# Reshaping a nanobody against SdhE

Our target is the bacterial FAD assembly factor SdhE.

Target sequence: MGEQMGKLRWRCRRGMKELDLLTLGYLERHYPTAPAEEQQAFADLLELQDPLLMSYMVGRETPADATTARVVGVMRTLLNEADGV

Starting nanobody, numbered sequentially along its chain: EVQLVESGGGLVQPGGSLRLSCAASGFTFSYYFMSWVRQAPGKGLEWVATILGILKNAYYVDSVKGRFTISRDNAKKSLYLQMNSLRAEDTAVYYCARTRLVLIGGSLELGISHRGQGTLVTVSS

The predicted pose of the binder on its target:
């Protein structure tokens, strides 16, 4: 399974640019060096419907699975990287 | 210090083409989403296009889809906007911008962290 960046890149296309940028941002910045369990959790997140995925990204809901919650936390750090502060 | 310097603007007739360039320095270019934004006379800033750092997926405002192409060269630390089939409503100062995702009122939005001085594009007969 595992190393097909092209498949994941396609799955990150949600039709909303902000969500695409967040998921693709994780894919390009964090996924290549993430532990295999977090790589799988990210792939599973991409199978969610957009409303639930968005609710995780804005912090309205938190995944019950601890590994998935860690991945969401990492994705949300993209909100804190602008300006270099 | 982050620096972004745009060039390539000018006067062009409707239906014409221009290619804008932006030279970046002072940061790890490939790490950041890059955007073009524009400001028409008497109006606010309008987002035009965004491109990812490494995967280079690109996004456009509906009014320019099929006419404009954003691209980047990470080795040269440069951002580009190819503008074809130009229209009078494309007249604006175009800014190269380093952008980030921001959470505002429960919504994800693109925010500008840095921008250049801009380059003027005038589309007129």
């Amino acid at each position: 399974m595992g190393e097909q960046m092209g498949k994941l890149r396609w799955r990150c296309r949600r039709g909303m640019k902000e969500l695409d940028l967040l998921t693709l941002g994780y894919l390009e910045r964090h996924y290549p060096t993430a532990p295999a369990e977090e790589q799988q959790a990210f792939a599973d997140l991409l199978e969610l419907q957009d409303p639930l995925l968005m609710s995780y990204m804005v912090g309205r809901e938190t995944p019950a699975d601890a590994t998935t919650a860690r991945v969401v936390g990492v994705m949300r750090t993209l909100l804190n990287e602008a300006d270099g502060v | 210090e982050v620096q972004l310097v745009e060039s390539g603007g000018g006067l062009v007739q409707p239906g014409g083409s221009l290619r804008l360039s932006c030279a970046a320095s002072g940061f790890t270019f490939s790490y950041y989403f890059m955007s073009w934004v524009r400001q028409a006379p008497g109006k606010g800033l309008e987002w035009v296009a965004t491109i990812l750092g490494i995967l280079k997926n690109a996004y456009y405002v509906d009014s320019v889809k099929g006419r404009f192409t954003i691209s980047r060269d990470n080795a040269k630390k440069s951002l580009y906007l190819q503008m074809n089939s130009l229209r009078a409503e494309d007249t604006a100062v175009y800014y190269c911008a380093r952008t980030r995702l921001v959470l505002i009122g429960g919504s994800l939005e693109l925010g500008i962290s840095h921008r250049g001085q801009g380059t003027l594009v005038t589309v007129s007969s």

Every structure and binding outcome here comes from a model's predictions, and none has been measured.

## Step 1: N57D+R98E

We begin with N57D+R98E, which scores above the starting nanobody and becomes the best design so far. In CDR2, Asn57 hydrogen-bonds to the target's Arg9 and rests against its Leu24. Aspartate keeps the Leu24 contact and forms salt bridges with target Arg9 and Arg13. In CDR3, Arg98 only grazes target Asp83 and Glu98 finds no lasting partner, while Leu101 gains target Leu79. The charge pairing probably helps, but we cannot separate the two replacements.

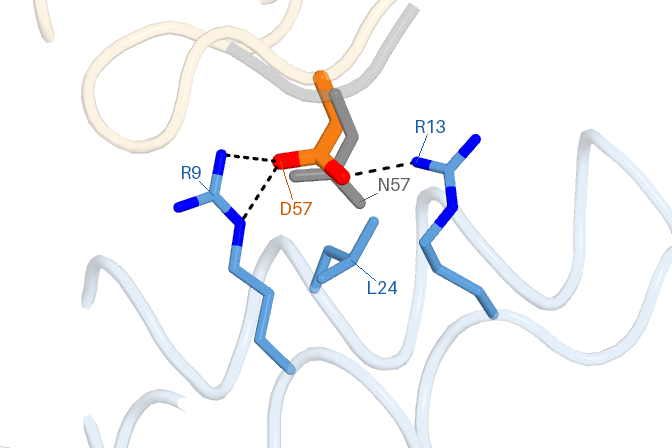
N57D beside target Arg9, Arg13 and Leu24, with the old side chain gray, the new one orange and target residues blue. Throughout, dashed lines are the polar contacts of just the one model drawn; only those that persist from model to model count as bonds in the text.

## Step 2: L52V+G53P+L55F

Next, L52V+G53P+L55F is predicted to destabilize the complex severely, so we leave it behind. Binder Leu52 lies against target Leu21, Leu24 and Glu28, and binder Leu55 against target Arg9, Leu24, Leu27 and Glu28. The backbones of binder Gly53 and Leu55 also hydrogen-bond to that glutamate. The variant cannot be placed reliably, and any of the three changes could be responsible.

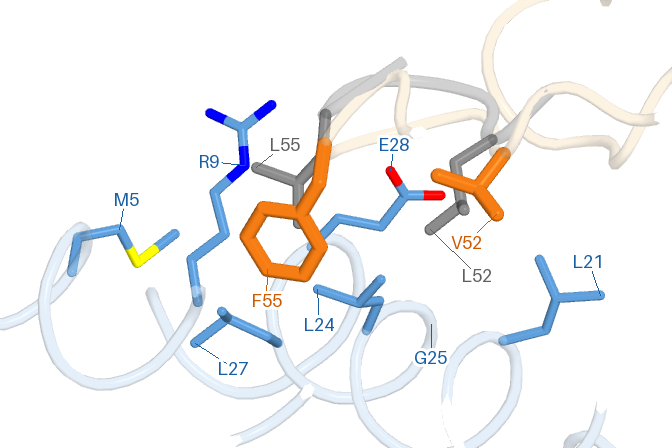
L52V and L55F laid onto the earlier pose, near target Arg9, Leu21, Leu24, Leu27 and Glu28.

## Step 3: Y31E+F33Y+L108I

The combination Y31E+F33Y+L108I is predicted to stabilize the complex, and we keep all three. In CDR1, Glu31 loses the backbone hydrogen bond that Tyr31 makes to target Arg29. Binder Tyr33 stays against target Leu21 and, with its added hydroxyl, bonds to that residue's backbone. Binder Ile108 retains leucine's contacts with target Glu18, Met54 and Leu79 and adds Val58. The gain may come from the new bond, the broader packing or both.

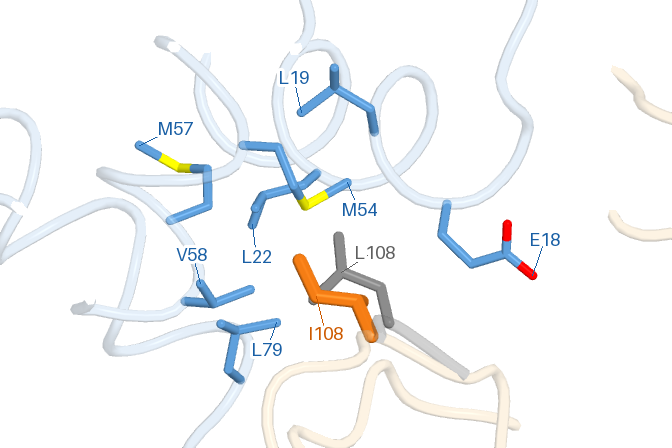
L108I among target Glu18, Met54, Val58 and Leu79.

## Step 4: A58W+L110N

With A58W+L110N, the nanobody scores far below the best design so far, and neither replacement stays. Binder Ala58 only brushes target Arg13, while binder Leu110 helps cover target Leu21. We get no trustworthy structure for the variant. Tryptophan may be too large for its spot, or the polar asparagine may make a poor neighbor for leucine.

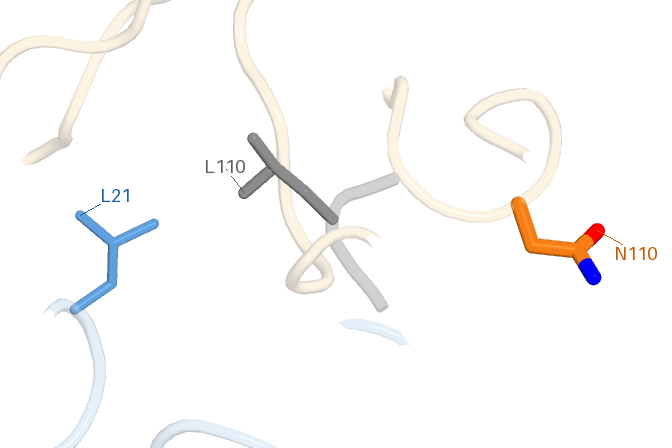
L110N overlaid on the earlier pose, beside target Leu21.

## Step 5: G53R+I108K

Now take G53R+I108K, which is predicted to destabilize the complex greatly and is dropped. Binder Gly53 offers its backbone to target Glu28, and binder Ile108 sits against target Met54, Val58 and Leu79, as well as Glu18. Each new positive charge has a glutamate nearby, yet no convincing arrangement emerges. Perhaps burying lysine among hydrophobic groups costs too much, or arginine disturbs the CDR2 loop.

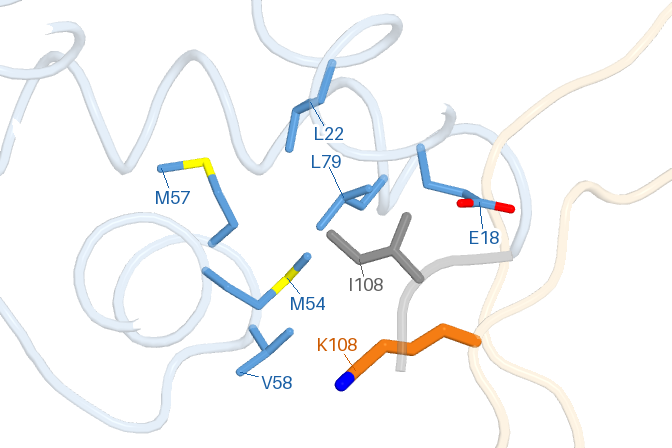
I108K laid onto the earlier pose, among target Glu18, Met54, Val58 and Leu79.

## Step 6: L101Y

The single replacement L101Y scores far below the best design so far, so leucine remains. This CDR3 residue nestles among the target's Glu18, Leu21, Leu22 and Leu79. With tyrosine, the nanobody's position becomes uncertain. We can infer that a longer, rigid ring with a polar tip fits badly in this leucine-lined space.

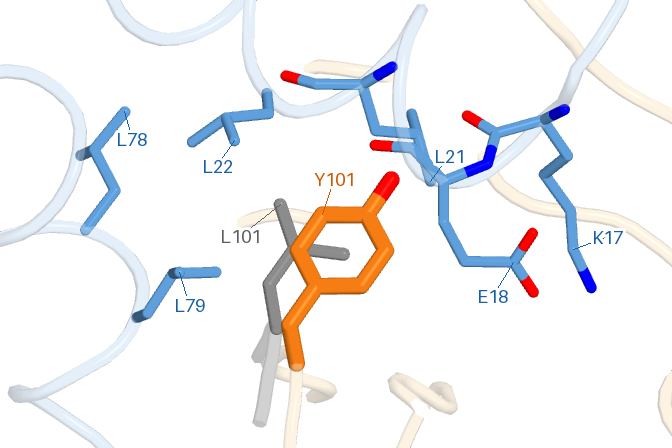
L101Y superimposed on the earlier pose, with target Glu18, Leu21, Leu22 and Leu79.

## Step 7: L55F

What about L55F by itself? It is predicted to destabilize the complex sharply, and we discard it. Binder Leu55 combines packing around target Leu24 with backbone hydrogen bonds to target Arg9 and Glu28. Phenylalanine is also hydrophobic but yields no dependable structure, suggesting that shape matters here. This replacement alone could account for step 2.

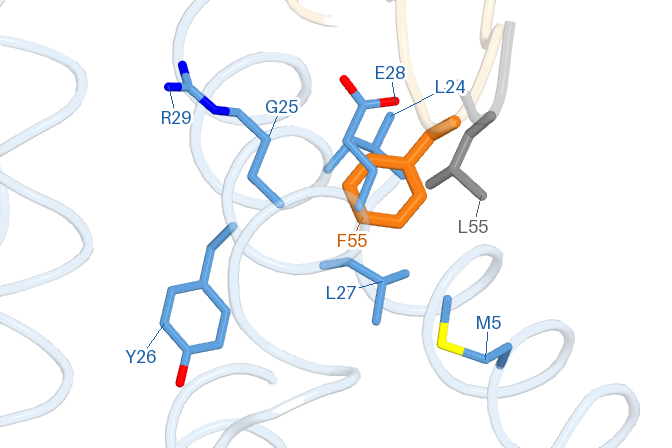
L55F laid onto the earlier pose, near target Leu24, Leu27 and Glu28.

## Step 8: G53P

Taken alone, G53P scores above the best design so far, and we carry it forward. Glycine's backbone hydrogen bond to target Glu28 gives way to contact through the proline ring, while binder Leu52 loses touch with that glutamate. Proline restricts the backbone and may hold CDR2 in a suitable shape. Notice that step 2 hides this favorable replacement inside an unfavorable combination.

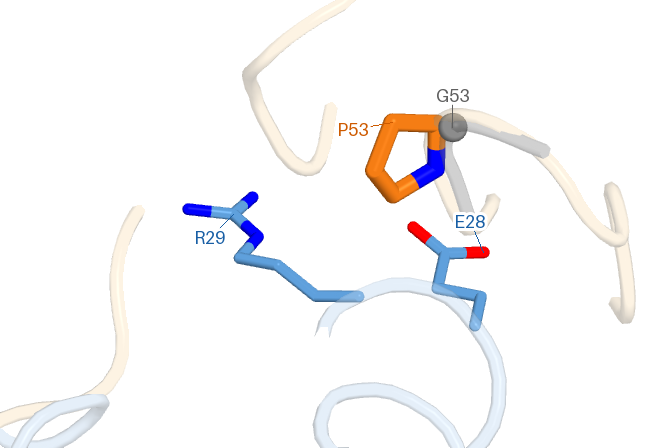
G53P next to target Glu28 and Arg29.

## Step 9: I54N+I108H

We turn to I54N+I108H, which scores far below the best design so far and goes no further. Binder Ile54 both leans on target Glu28 and bonds to it through the backbone, while binder Ile108 covers target Met54, Val58 and Leu79. The variant has no reliable placement. Both replacements trade a branched hydrocarbon for a polar group, a plausible cost at either site.

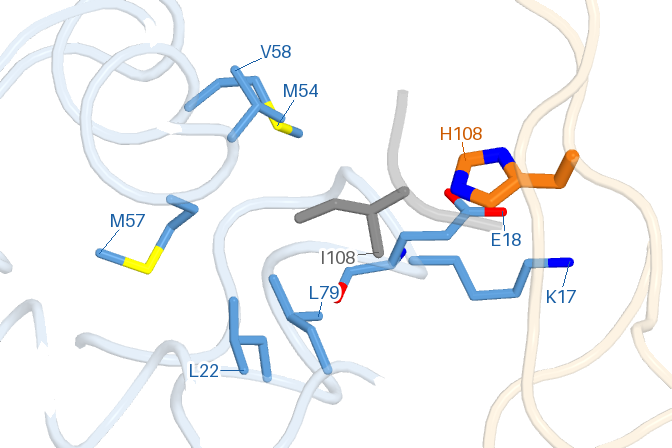
I108H overlaid on the earlier pose, among target Glu18, Met54, Val58 and Leu79.

## Step 10: S107T

S107T leaves the predicted stability essentially unchanged, so we stay with serine. At this CDR3 position, serine and threonine both merely skim target Val58. The extra methyl group apparently finds little to do.

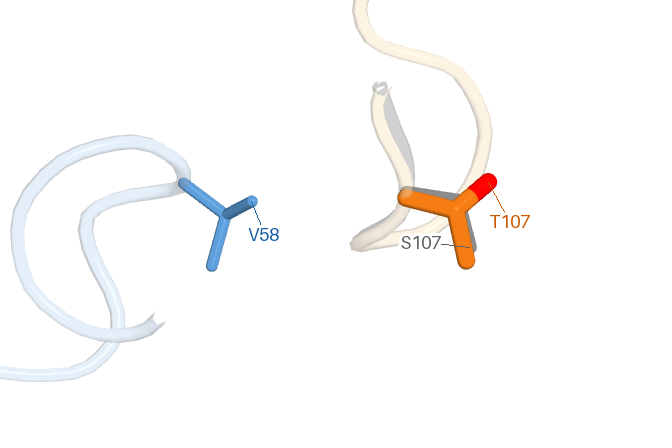
S107T near target Val58.

## Step 11: Y59R+G106Y

Then comes Y59R+G106Y, which is predicted to stabilize the complex and joins the best design so far. Binder Tyr59 spreads across target Lys17, Asp20, Leu21 and Leu24, hydrogen-bonding to the aspartate. Arginine concentrates on Asp20 and forms a salt bridge. In CDR3, Gly106 hardly reaches target Val58 and Arg60, whereas tyrosine lies against both. Binder Leu52 also regains target Glu28. Either the charge pair or the added surface could explain the gain.

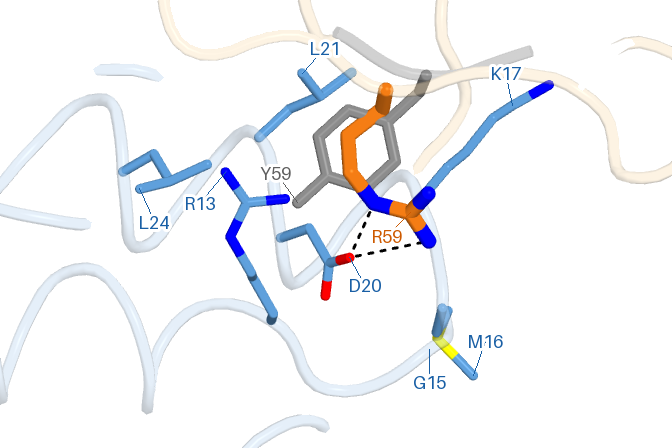
Y59R with target Lys17, Asp20, Leu21 and Leu24.

## Step 12: T50I

With T50I, the design scores below the best so far, and threonine stays. Both side chains at this CDR2 position touch target Leu21, so the contacts do not explain the loss.

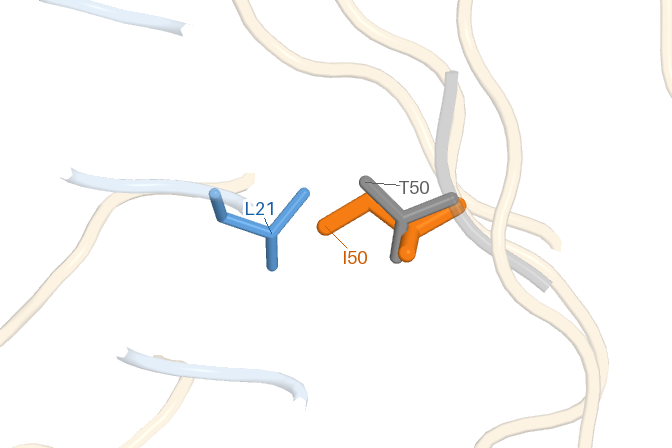
T50I beside target Leu21.

## Step 13: Y33F+P53G

Y33F+P53G restores two starting residues and is predicted to destabilize the complex strongly, so we retain tyrosine and proline. Binder Phe33 still meets target Leu21 but lacks the hydrogen bond, and binder Gly53 scarcely reaches target Glu28. Binder Leu55 picks up target Met1 and Leu27, and binder Leu101 picks up target Glu18, without making up the difference. The result agrees with steps 3 and 8, though each reversal's share is unknown.

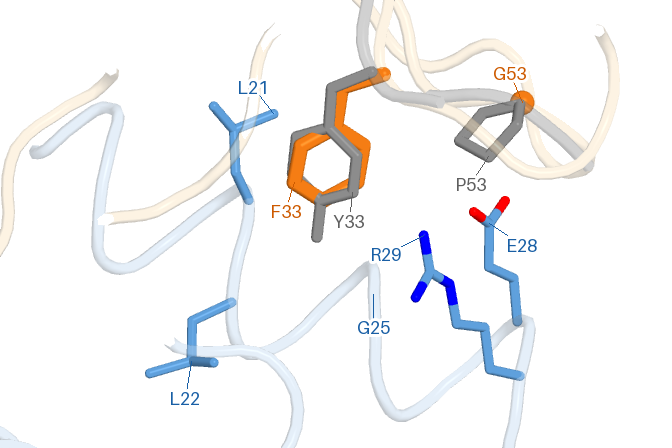
Y33F and P53G with target Leu21, Gly25, Glu28 and Arg29.

## Step 14: R100Y

Back in CDR3, R100Y scores far below the best design so far and is set aside. Binder Arg100 rests against target Asn80, and with tyrosine we have no credible structure to inspect. That modest contact hardly explains so large an effect, although arginine's charge or flexibility may support the loop.

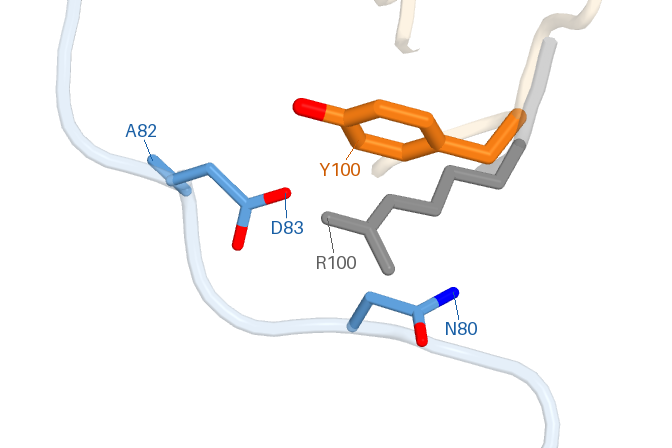
R100Y laid onto the earlier pose, near target Asn80, Ala82 and Asp83.

## Step 15: L52P+R100F

The pair L52P+R100F is predicted to destabilize the complex severely, and we adopt neither. Beforehand, binder Leu52 contacts target Leu24 and Glu28, and binder Arg100 contacts target Asn80. Afterward, the arrangement is uncertain. Another aromatic ring at position 100 echoes step 14, but proline could also distort CDR2.

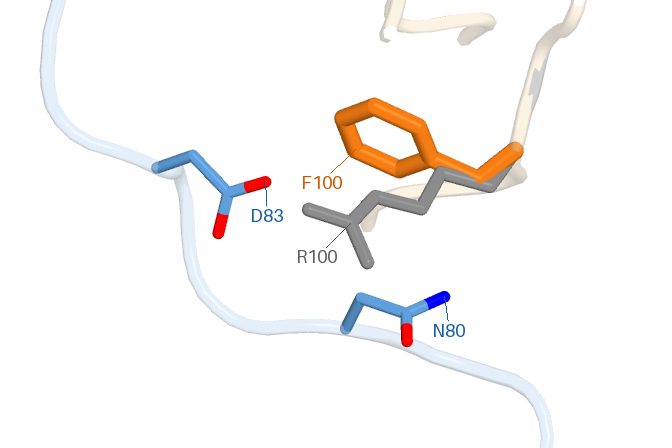
R100F superimposed on the earlier pose, near target Asn80 and Asp83.

## Step 16: D57F

D57F scores about level with the best design so far, which keeps its aspartate. Phenylalanine gives up the salt bridges to target Arg9 and Arg13 and instead lies against Arg9, Leu24, Leu27 and Glu28. Binder Ile54 gains target Arg29, while binder Arg59 gains target Leu24 but approaches the like charge of target Arg9. Added packing seems to offset the poorer electrostatics.

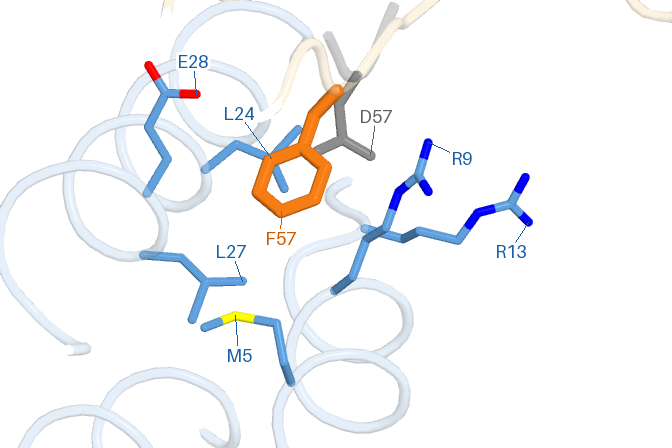
D57F among target Arg9, Arg13, Leu24, Leu27 and Glu28.

## The resulting design

Our overall best carries Y31E+F33Y+G53P+N57D+Y59R+R98E+G106Y+L108I. It scores far above the start, and its interface is predicted with confidence.

Final sequence: EVQLVESGGGLVQPGGSLRLSCAASGFTFSEYYMSWVRQAPGKGLEWVATILPILKDARYVDSVKGRFTISRDNAKKSLYLQMNSLRAEDTAVYYCAETRLVLIGYSIELGISHRGQGTLVTVSS

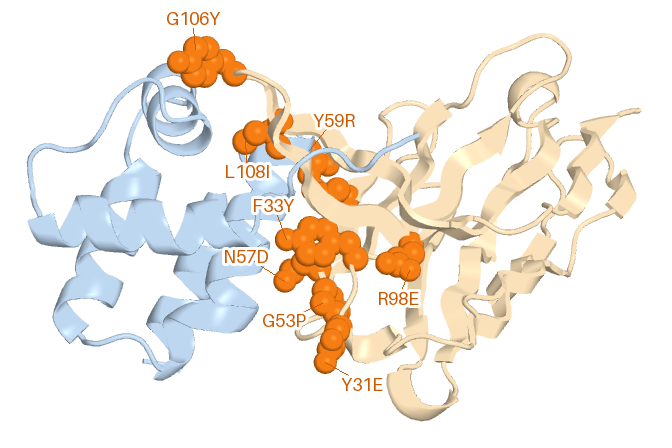
The final complex, with SdhE pale blue, the nanobody pale orange and side chains that differ from the start as orange spheres.

## What SdhE wants from a binder

First, the predictions favor aliphatic side chains on the target's hydrophobic surface. Binder Leu101 and Leu110 cover target Leu21, while binder Leu103 and Ile108 cover target Val58 and Leu79. The best design adds tyrosines alongside them, with Tyr33 bonding to the backbone of target Leu21 and Tyr106 reaching target Val58 and Arg60, though neither is tested alone.

Second, they favor particular loop shapes. CDR2 meets target Glu28 with proline at binder position 53 and backbone hydrogen bonds from Ile54 and Leu55. In CDR3, the backbones of Leu101 and Leu103 pair with that of target Asn80.

Third, the favored design matches charges, setting binder Arg59 against target Asp20 and binder Asp57 against target Arg9 and Arg13. Position 57 does about as well with phenylalanine.

Finally, the predictions argue against phenylalanine at binder position 55, tyrosine at 100 or 101, and isoleucine at 50. Polar or charged residues at 108 and 110 also look risky, but we see them only in combinations, and as Pro53 shows, a combination can conceal what one replacement does.